# An antibody Fv on the helical face of a YcfA-like protein

The surface this antibody covers on its target, a YcfA-like protein, consists mainly of two helical stretches. One presents lysines among small nonpolar side chains, and the other offers alanine and leucine beside glutamates.

Target sequence: MSSKLPVVSGLEVIKALAKAGFYRVSQRGSHVKMRHPGGRIAIIPLHDELAPGTLRSILKQAGLSVEELTALLGQTPRKKQ

Starting design: VH: QVQLQESGPGLVKPSETLSLTCTVSGFSVKSYNLHWVRQAPGKGLEWLGVIFTKGLKQYNTPFTSRLTISVDTSKNQFSLKLSSVTAADTAVYYCARDKKDAFDHWGQGTLVTVSS VL: EIVLTQSPDFQSVTPKEKVTITCRASQSVYDDLHWYQQKPDQSPKLLIKHASTLQSGIPSRFSGSGSGTDFTLTINSLEAEDAATYYCQQSFAPPYTFGQGTKLEIK

Computed backbone of the complex, before any changes:
Amino acid sequence: MSSKLPVVSGLEVIKALAKAGFYRVSQRGSHVKMRHPGGRIAIIPLHDELAPGTLRSILKQAGLSVEELTALLGQTPRKKQ
Amino acid sequence: QVQLQESGPGLVKPSETLSLTCTVSGFSVKSYNLHWVRQAPGKGLEWLGVIFTKGLKQYNTPFTSRLTISVDTSKNQFSLKLSSVTAADTAVYYCARDKKDAFDHWGQGTLVTVSS
Amino acid sequence: EIVLTQSPDFQSVTPKEKVTITCRASQSVYDDLHWYQQKPDQSPKLLIKHASTLQSGIPSRFSGSGSGTDFTLTINSLEAEDAATYYCQQSFAPPYTFGQGTKLEIK
Repeated sequence: MSSKLPVVSGLEVIKALAKAGFYRVSQRGSHVKMRHPGGRIAIIPLHDELAPGTLRSILKQAGLSVEELTALLGQTPRKKQ
Repeated sequence: QVQLQESGPGLVKPSETLSLTCTVSGFSVKSYNLHWVRQAPGKGLEWLGVIFTKGLKQYNTPFTSRLTISVDTSKNQFSLKLSSVTAADTAVYYCARDKKDAFDHWGQGTLVTVSS
Repeated sequence: EIVLTQSPDFQSVTPKEKVTITCRASQSVYDDLHWYQQKPDQSPKLLIKHASTLQSGIPSRFSGSGSGTDFTLTINSLEAEDAATYYCQQSFAPPYTFGQGTKLEIK
């Protein structure tokens, strides 16, 4: 793994997942449920800064790599390490 | 200096495939999300689709069966193919670079006319 | 699909005056709303990104505001070179969409 996880908020992840075709289904407290037409579901906490483990879990739920998340956020790719 | 330029045939017959290439300089096609947008004469802007830096694609709903966007990193180009064209596909076609969601650089546009 | 409705469709304006153009989204796009200027026979040019951030190289007379569903582009002191069509565009969710455009003319 040559790239660091980006430091992102729950809202930024919601926006990135929306670009990937996920849509918001419901919200329970500070947690937003998003669904993809292909059947995947992701649960995103609305924290100002997501813990790395939480972000990795969301990416696994969504079926996205860190690199794909970065692309959906519109960030310039990081230099290889 | 960031530049994008569309190229391809200006005239395409109905039912054939419209094929355009966007050649870029000043950045790598693999480093930015890349879009196609079109504008029918006298009309507004219509988003066609995007290819994200890691190969994810999203196409506007009416085009999902006809549109292909692809990247050639060795030539620093990305392309558009739109099959089964009709007169309704006559438009100026733009390629655009996405930087943090905003289209910060656009090509000059190329008019494609669909006519017998 | 997120529909963006601009107002007005057309406006004729005297130089030096303040111009306001609005964009209303059919659902929240948060701050993922951008503004472009397009002059005749030219490609669109990014003016404002993420609702309110002025793009580098754009004159400070341009500004943007709003979030959620209601957005405004303002030109504080209109110049003759600002005669153009202006478009809002959302990038929150595919399909990305543009407003129908607002044409500004100079009297």

All structures and outcomes here are computed predictions, untested by experiment. Binder residues carry H: for the heavy chain or L: for the light chain, and target residues have no prefix. Numbering runs sequentially along each chain. Every round edits the parent sequence, meaning the best design so far, and is compared with it.

## The light chain at A18 and the heavy chain at L72

Problem 1. Would you expect L:P94S to help this binder engage the target?

Solution. Yes, it is predicted to help greatly. Serine keeps proline's contact with K19 and adds a backbone-to-backbone hydrogen bond with A18, plausibly because it has the amide hydrogen that proline lacks. Elsewhere, H:Q58 settles against A20 and L:D32 loses its salt bridge to K19. The edit is carried forward.

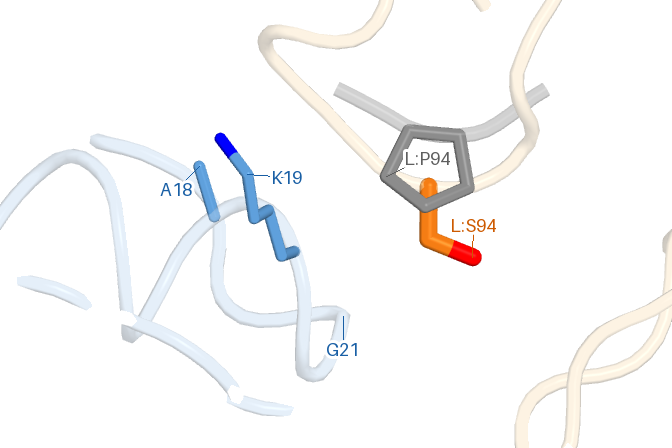
L:P94S beside A18, K19 and G21, with the old side chain gray, the new one orange and target residues blue. Here and below, any dashes link polar atoms that lie close in one sampled model; the text goes by what most predictions agree on, which may be fewer bonds.

Problem 2. Does H:F52L raise predicted binding?

Solution. It doesn't; it lowers it sharply. Leucine still touches A71 and L72, and the L:D32 salt bridge to K19 returns, but H:L56 loses contact with L72. A broad aromatic ring may support this patch better than a smaller, branched side chain. The parent sequence stays.

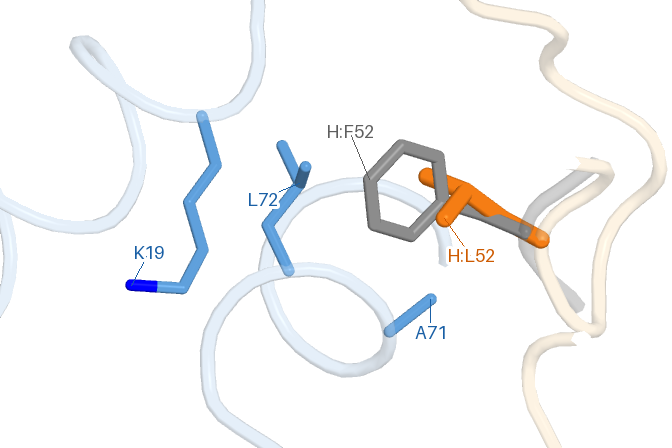
H:F52L with target residues K19, A71 and L72.

Problem 3. In which direction does H:Q58F push modelled binding?

Solution. Upward. Glutamine touches A20 and hydrogen-bonds to its backbone, whereas phenylalanine lies against both A20 and L72. H:K54 also gains contact with A71, while H:N33 loses its hydrogen bond to the A71 backbone. The added nonpolar packing seems to outweigh the lost bonds, and the edit joins the parent sequence.

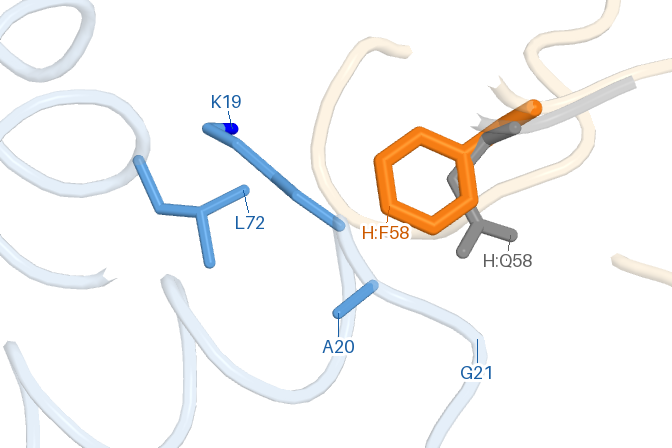
H:Q58F with target residues K19, A20, G21 and L72.

Problem 4. Can a variant with H:F52W and L:S28Y out-bind the parent sequence?

Solution. No, the prediction is roughly a tie. Tryptophan keeps the contacts with A71 and L72 and also reaches K19, while light position 28 has no lasting target contact before or after. A larger ring appears acceptable at heavy position 52, but neither edit is kept.

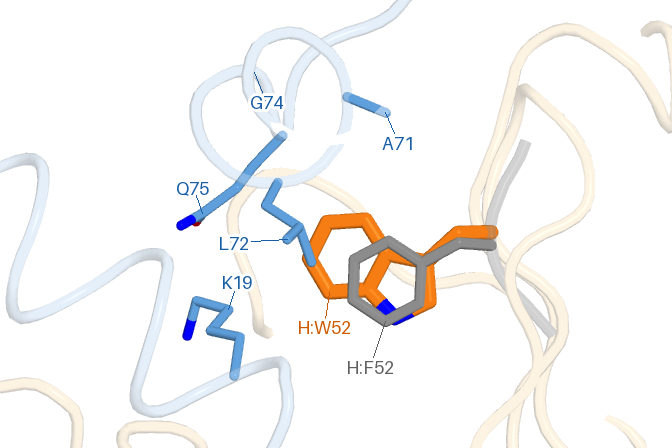
H:F52W with target residues K19, A71, L72, G74 and Q75.

Problem 5. Which tag fits the variant with H:F52M and H:L56I: better, worse or tie?

Solution. Worse, by a wide predicted margin. Methionine still meets A71 and L72, but isoleucine touches only E68, where leucine also reaches L72. H:K54 loses A71 as well. The missing ring, the shifted branch point or both may loosen the packing, and the pair is dropped.

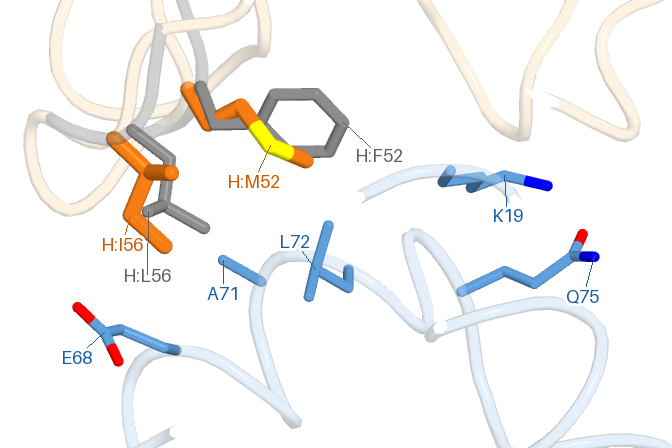
H:F52M and H:L56I with target residues K19, E68, A71, L72 and Q75.

## CDR-L3 and CDR-H3

Problem 6. Would you expect L:A93G to improve engagement?

Solution. No, modelled engagement seems unaffected. Alanine rests on A18, while glycine only grazes A18 and K19, which suggests that the methyl group contributes little. The parent sequence keeps alanine.

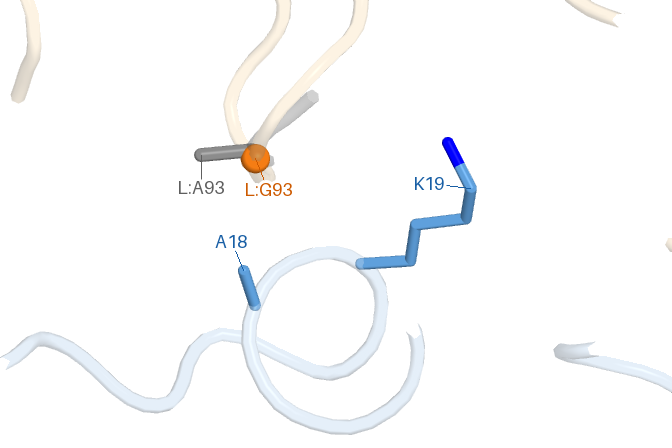
L:A93G with target residues A18 and K19.

Problem 7. Do L:F92E and L:S94P together raise predicted binding?

Solution. They don't; they lower it severely. In the parent sequence, L:F92 lies against K15 and A18, and L:S94 bonds to the A18 backbone. The variant cannot be placed reliably on the target, so its contacts are unknown. Losing either the ring or the amide hydrogen could be costly, and both edits are discarded.

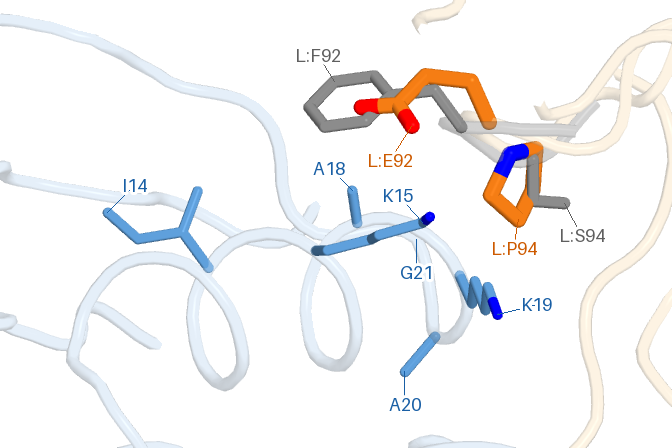
L:F92E and L:S94P with target residues I14, K15 and A18 through G21.

Problem 8. In which direction does H:D98N push computed binding?

Solution. Nowhere; it stays about level. Neither aspartate nor its neutral counterpart holds a steady contact with the target, so this charge appears unimportant. H:K54 loses contact with E67 at no evident cost. The parent sequence is unchanged.

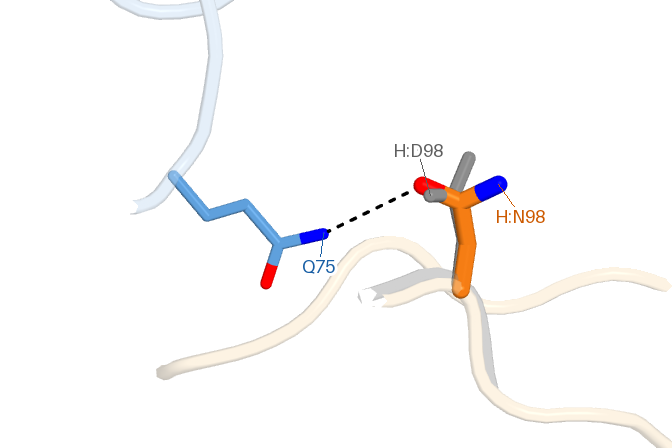
H:D98N with target residue Q75.

Problem 9. Can the L:S91N variant out-bind the parent sequence?

Solution. No, the two are predicted to bind about equally. Serine and asparagine both hydrogen-bond to K19 through their own backbone, which may explain why a modest side-chain change matters little. Serine stays.

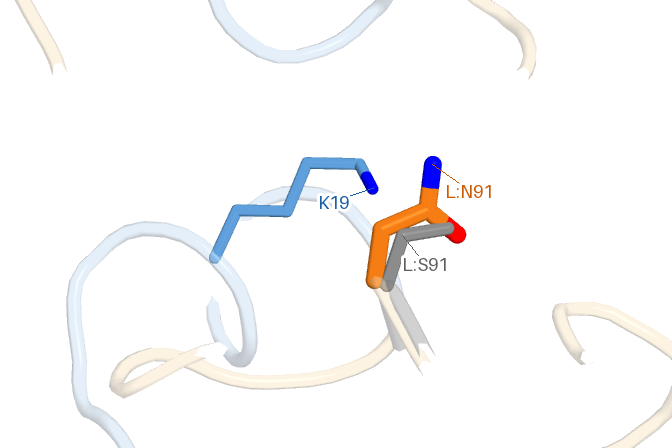
L:S91N with target residue K19.

Problem 10. Is the L:F92Q variant better, worse or a tie?

Solution. Far worse in the prediction. Glutamine retains phenylalanine's contact with K15 but loses A18. A flat nonpolar ring probably covers the alanine methyl and the lysine's hydrocarbon stem better than a flexible amide can. The edit is set aside.

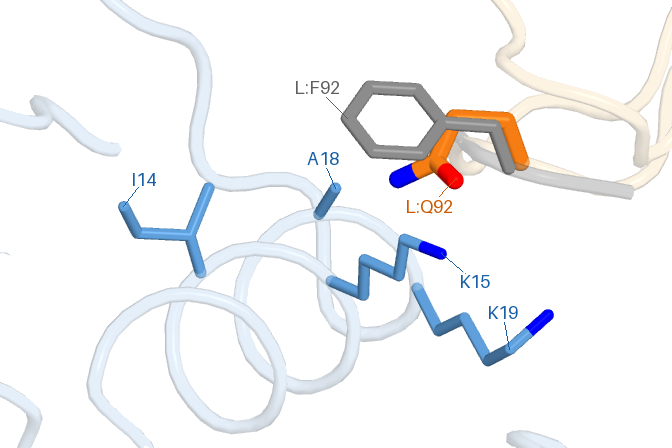
L:F92Q with target residues I14, K15, A18 and K19.

## Across both helices and toward the target's C-terminus

Problem 11. Would you expect H:F52Y with L:Y96E to help the binder engage?

Solution. Yes, the pair is predicted to help. H:Y52 covers A71 and L72 just as phenylalanine does. L:Y96 only brushes K19, and the glutamate replacing it makes no persistent target contact. These contacts do not explain the gain, and neither edit can be credited alone. Both enter the parent sequence.

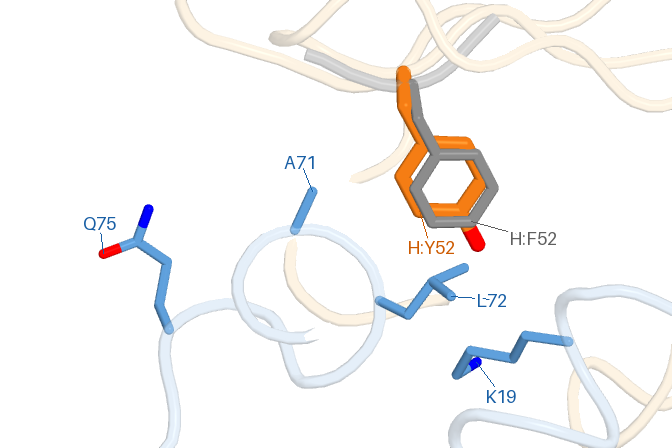
H:F52Y with target residues K19, A71, L72 and Q75.

Problem 12. Does combining L:F92Q with L:S94W raise modelled binding?

Solution. It doesn't; it lowers it steeply. The parent sequence holds K15 and A18 with L:F92, and A18 and K19 with L:S94, but the variant yields no trustworthy bound structure. L:F92Q is already very damaging alone in round 10, so the tryptophan's own effect is unclear. Neither is retained.

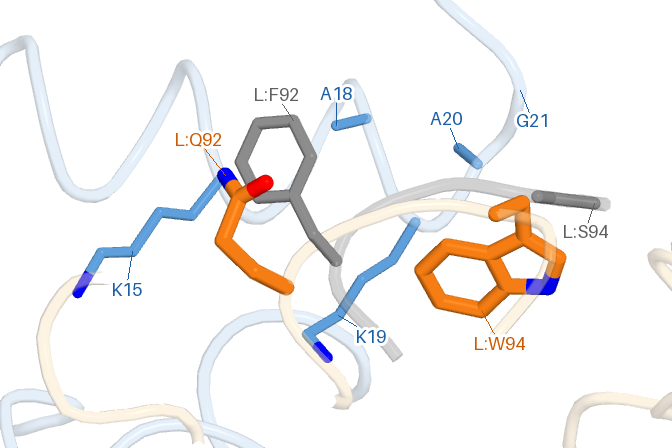
L:S94W and L:F92Q with target residues K15 and A18 through G21.

Problem 13. Which way does H:K100N move predicted binding?

Solution. Neither way to any clear degree. Lysine has no stable partner on the target and asparagine merely skims Q75, so the position looks peripheral. The parent sequence keeps lysine.

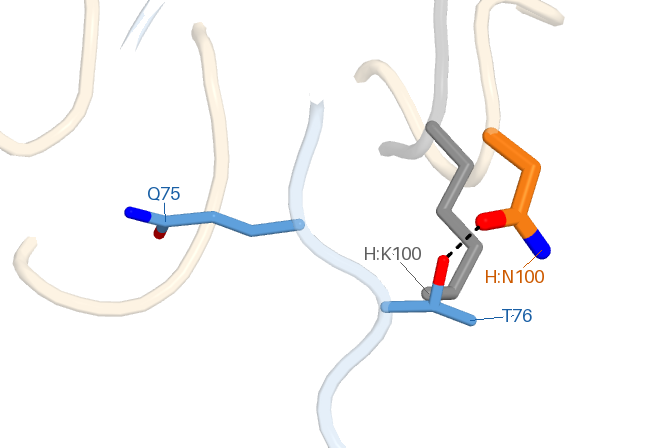
H:K100N with target residues Q75 and T76.

Problem 14. Can the L:F92D variant out-bind the parent sequence?

Solution. No, it is predicted to fall far short. Aspartate trades the ring's packing on K15 and A18 for a salt bridge with R78. L:H50 gains contact with T76, but L:Y30 loses K15. The new contacts apparently cannot replace nonpolar cover on the helix, in line with round 10. Phenylalanine stays.

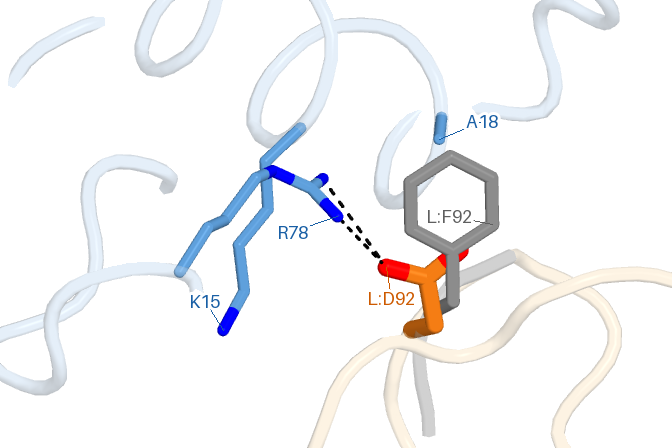
L:F92D with target residues K15, A18 and R78.

## Around K19 and A71

Problem 15. How would you tag the L:S91W variant: better, worse or tie?

Solution. Worse, with a large predicted loss. The serine backbone bonds to K19, whereas the tryptophan variant has no dependable placement from which to read contacts. Since asparagine is tolerated here, crowding by the bulky ring is a reasonable guess. The edit is dropped.

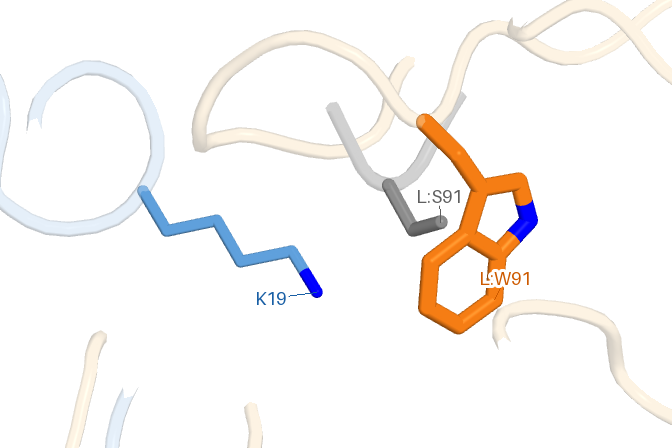
L:S91W with target residue K19.

Problem 16. Would you expect H:Y52F with H:K57I to aid engagement?

Solution. No, the pair is expected to hinder it. Either ring rests on A71 and L72, and neither residue at heavy position 57 steadily touches the target, so the contacts offer no explanation. Together with round 11, this hints that tyrosine is preferred, although both rounds include a second edit. The parent sequence stands.

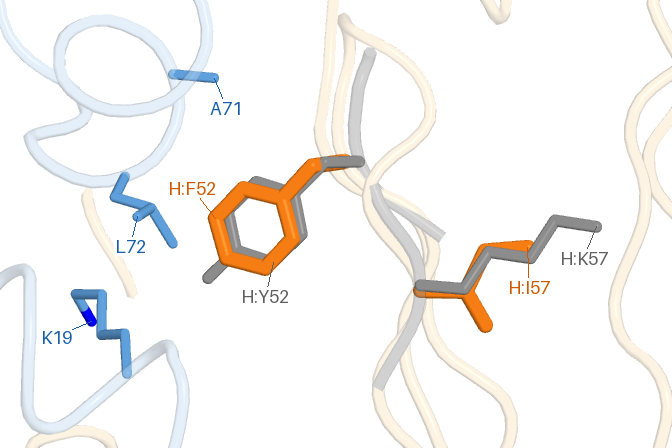
H:Y52F and H:K57I with target residues K19, A71 and L72.

Problem 17. Does L:S91R raise computed binding?

Solution. It doesn't; it lowers it greatly. The backbone hydrogen bond to K19 survives and L:D32 regains its salt bridge with that lysine, so the contacts do not account for the loss. Excess bulk would fit the asparagine and tryptophan results, and a positive charge near K19 may add a penalty. Serine is kept.

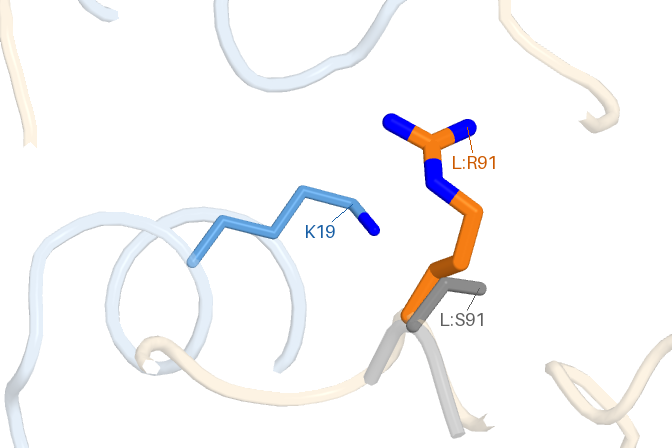
L:S91R with target residue K19.

## The whole interface

The highest-ranked variant is that of round 11, carrying H:F52Y, H:Q58F, L:P94S and L:Y96E. It is predicted to bind far better than the starting design, and its interface is modelled with confidence.

Final design: VH: QVQLQESGPGLVKPSETLSLTCTVSGFSVKSYNLHWVRQAPGKGLEWLGVIYTKGLKFYNTPFTSRLTISVDTSKNQFSLKLSSVTAADTAVYYCARDKKDAFDHWGQGTLVTVSS VL: EIVLTQSPDFQSVTPKEKVTITCRASQSVYDDLHWYQQKPDQSPKLLIKHASTLQSGIPSRFSGSGSGTDFTLTINSLEAEDAATYYCQQSFASPETFGQGTKLEIK

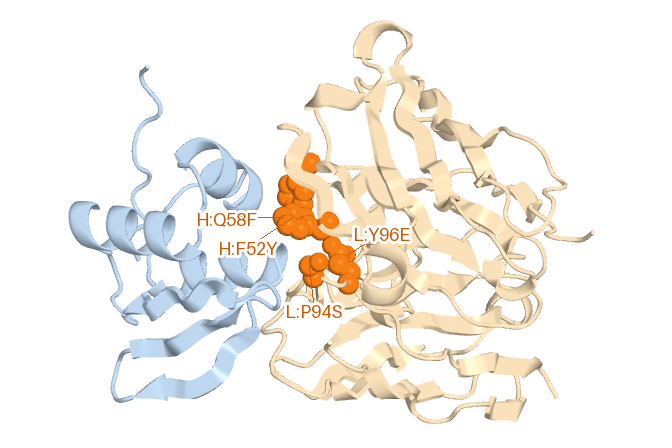
The whole final complex, with the target pale blue, the binder pale orange and side chains that differ from the start as orange spheres.

Along K15, A18 and K19, the predictions favor nonpolar cover combined with backbone hydrogen bonds. That means phenylalanine at light position 92, a residue such as serine at 94 whose backbone can bond to A18, and a compact serine or asparagine at 91. L:Y30 on L11 and K15, and the H:D101 salt bridge to K19, complete this side, though no round varies them.

Around A71 and L72, they favor aromatic rings: phenylalanine at heavy position 58, spanning A20 and L72, and another ring at 52, tentatively tyrosine. H:K54 on A71 and H:L56 on E68 and L72 fill out the patch.

The predictions argue against proline at light position 94, polar or acidic replacements at 92, bulky residues at 91, and leucine or possibly methionine at heavy position 52. They also disfavor giving up an aromatic ring's packing on these helices, even when a salt bridge forms in exchange.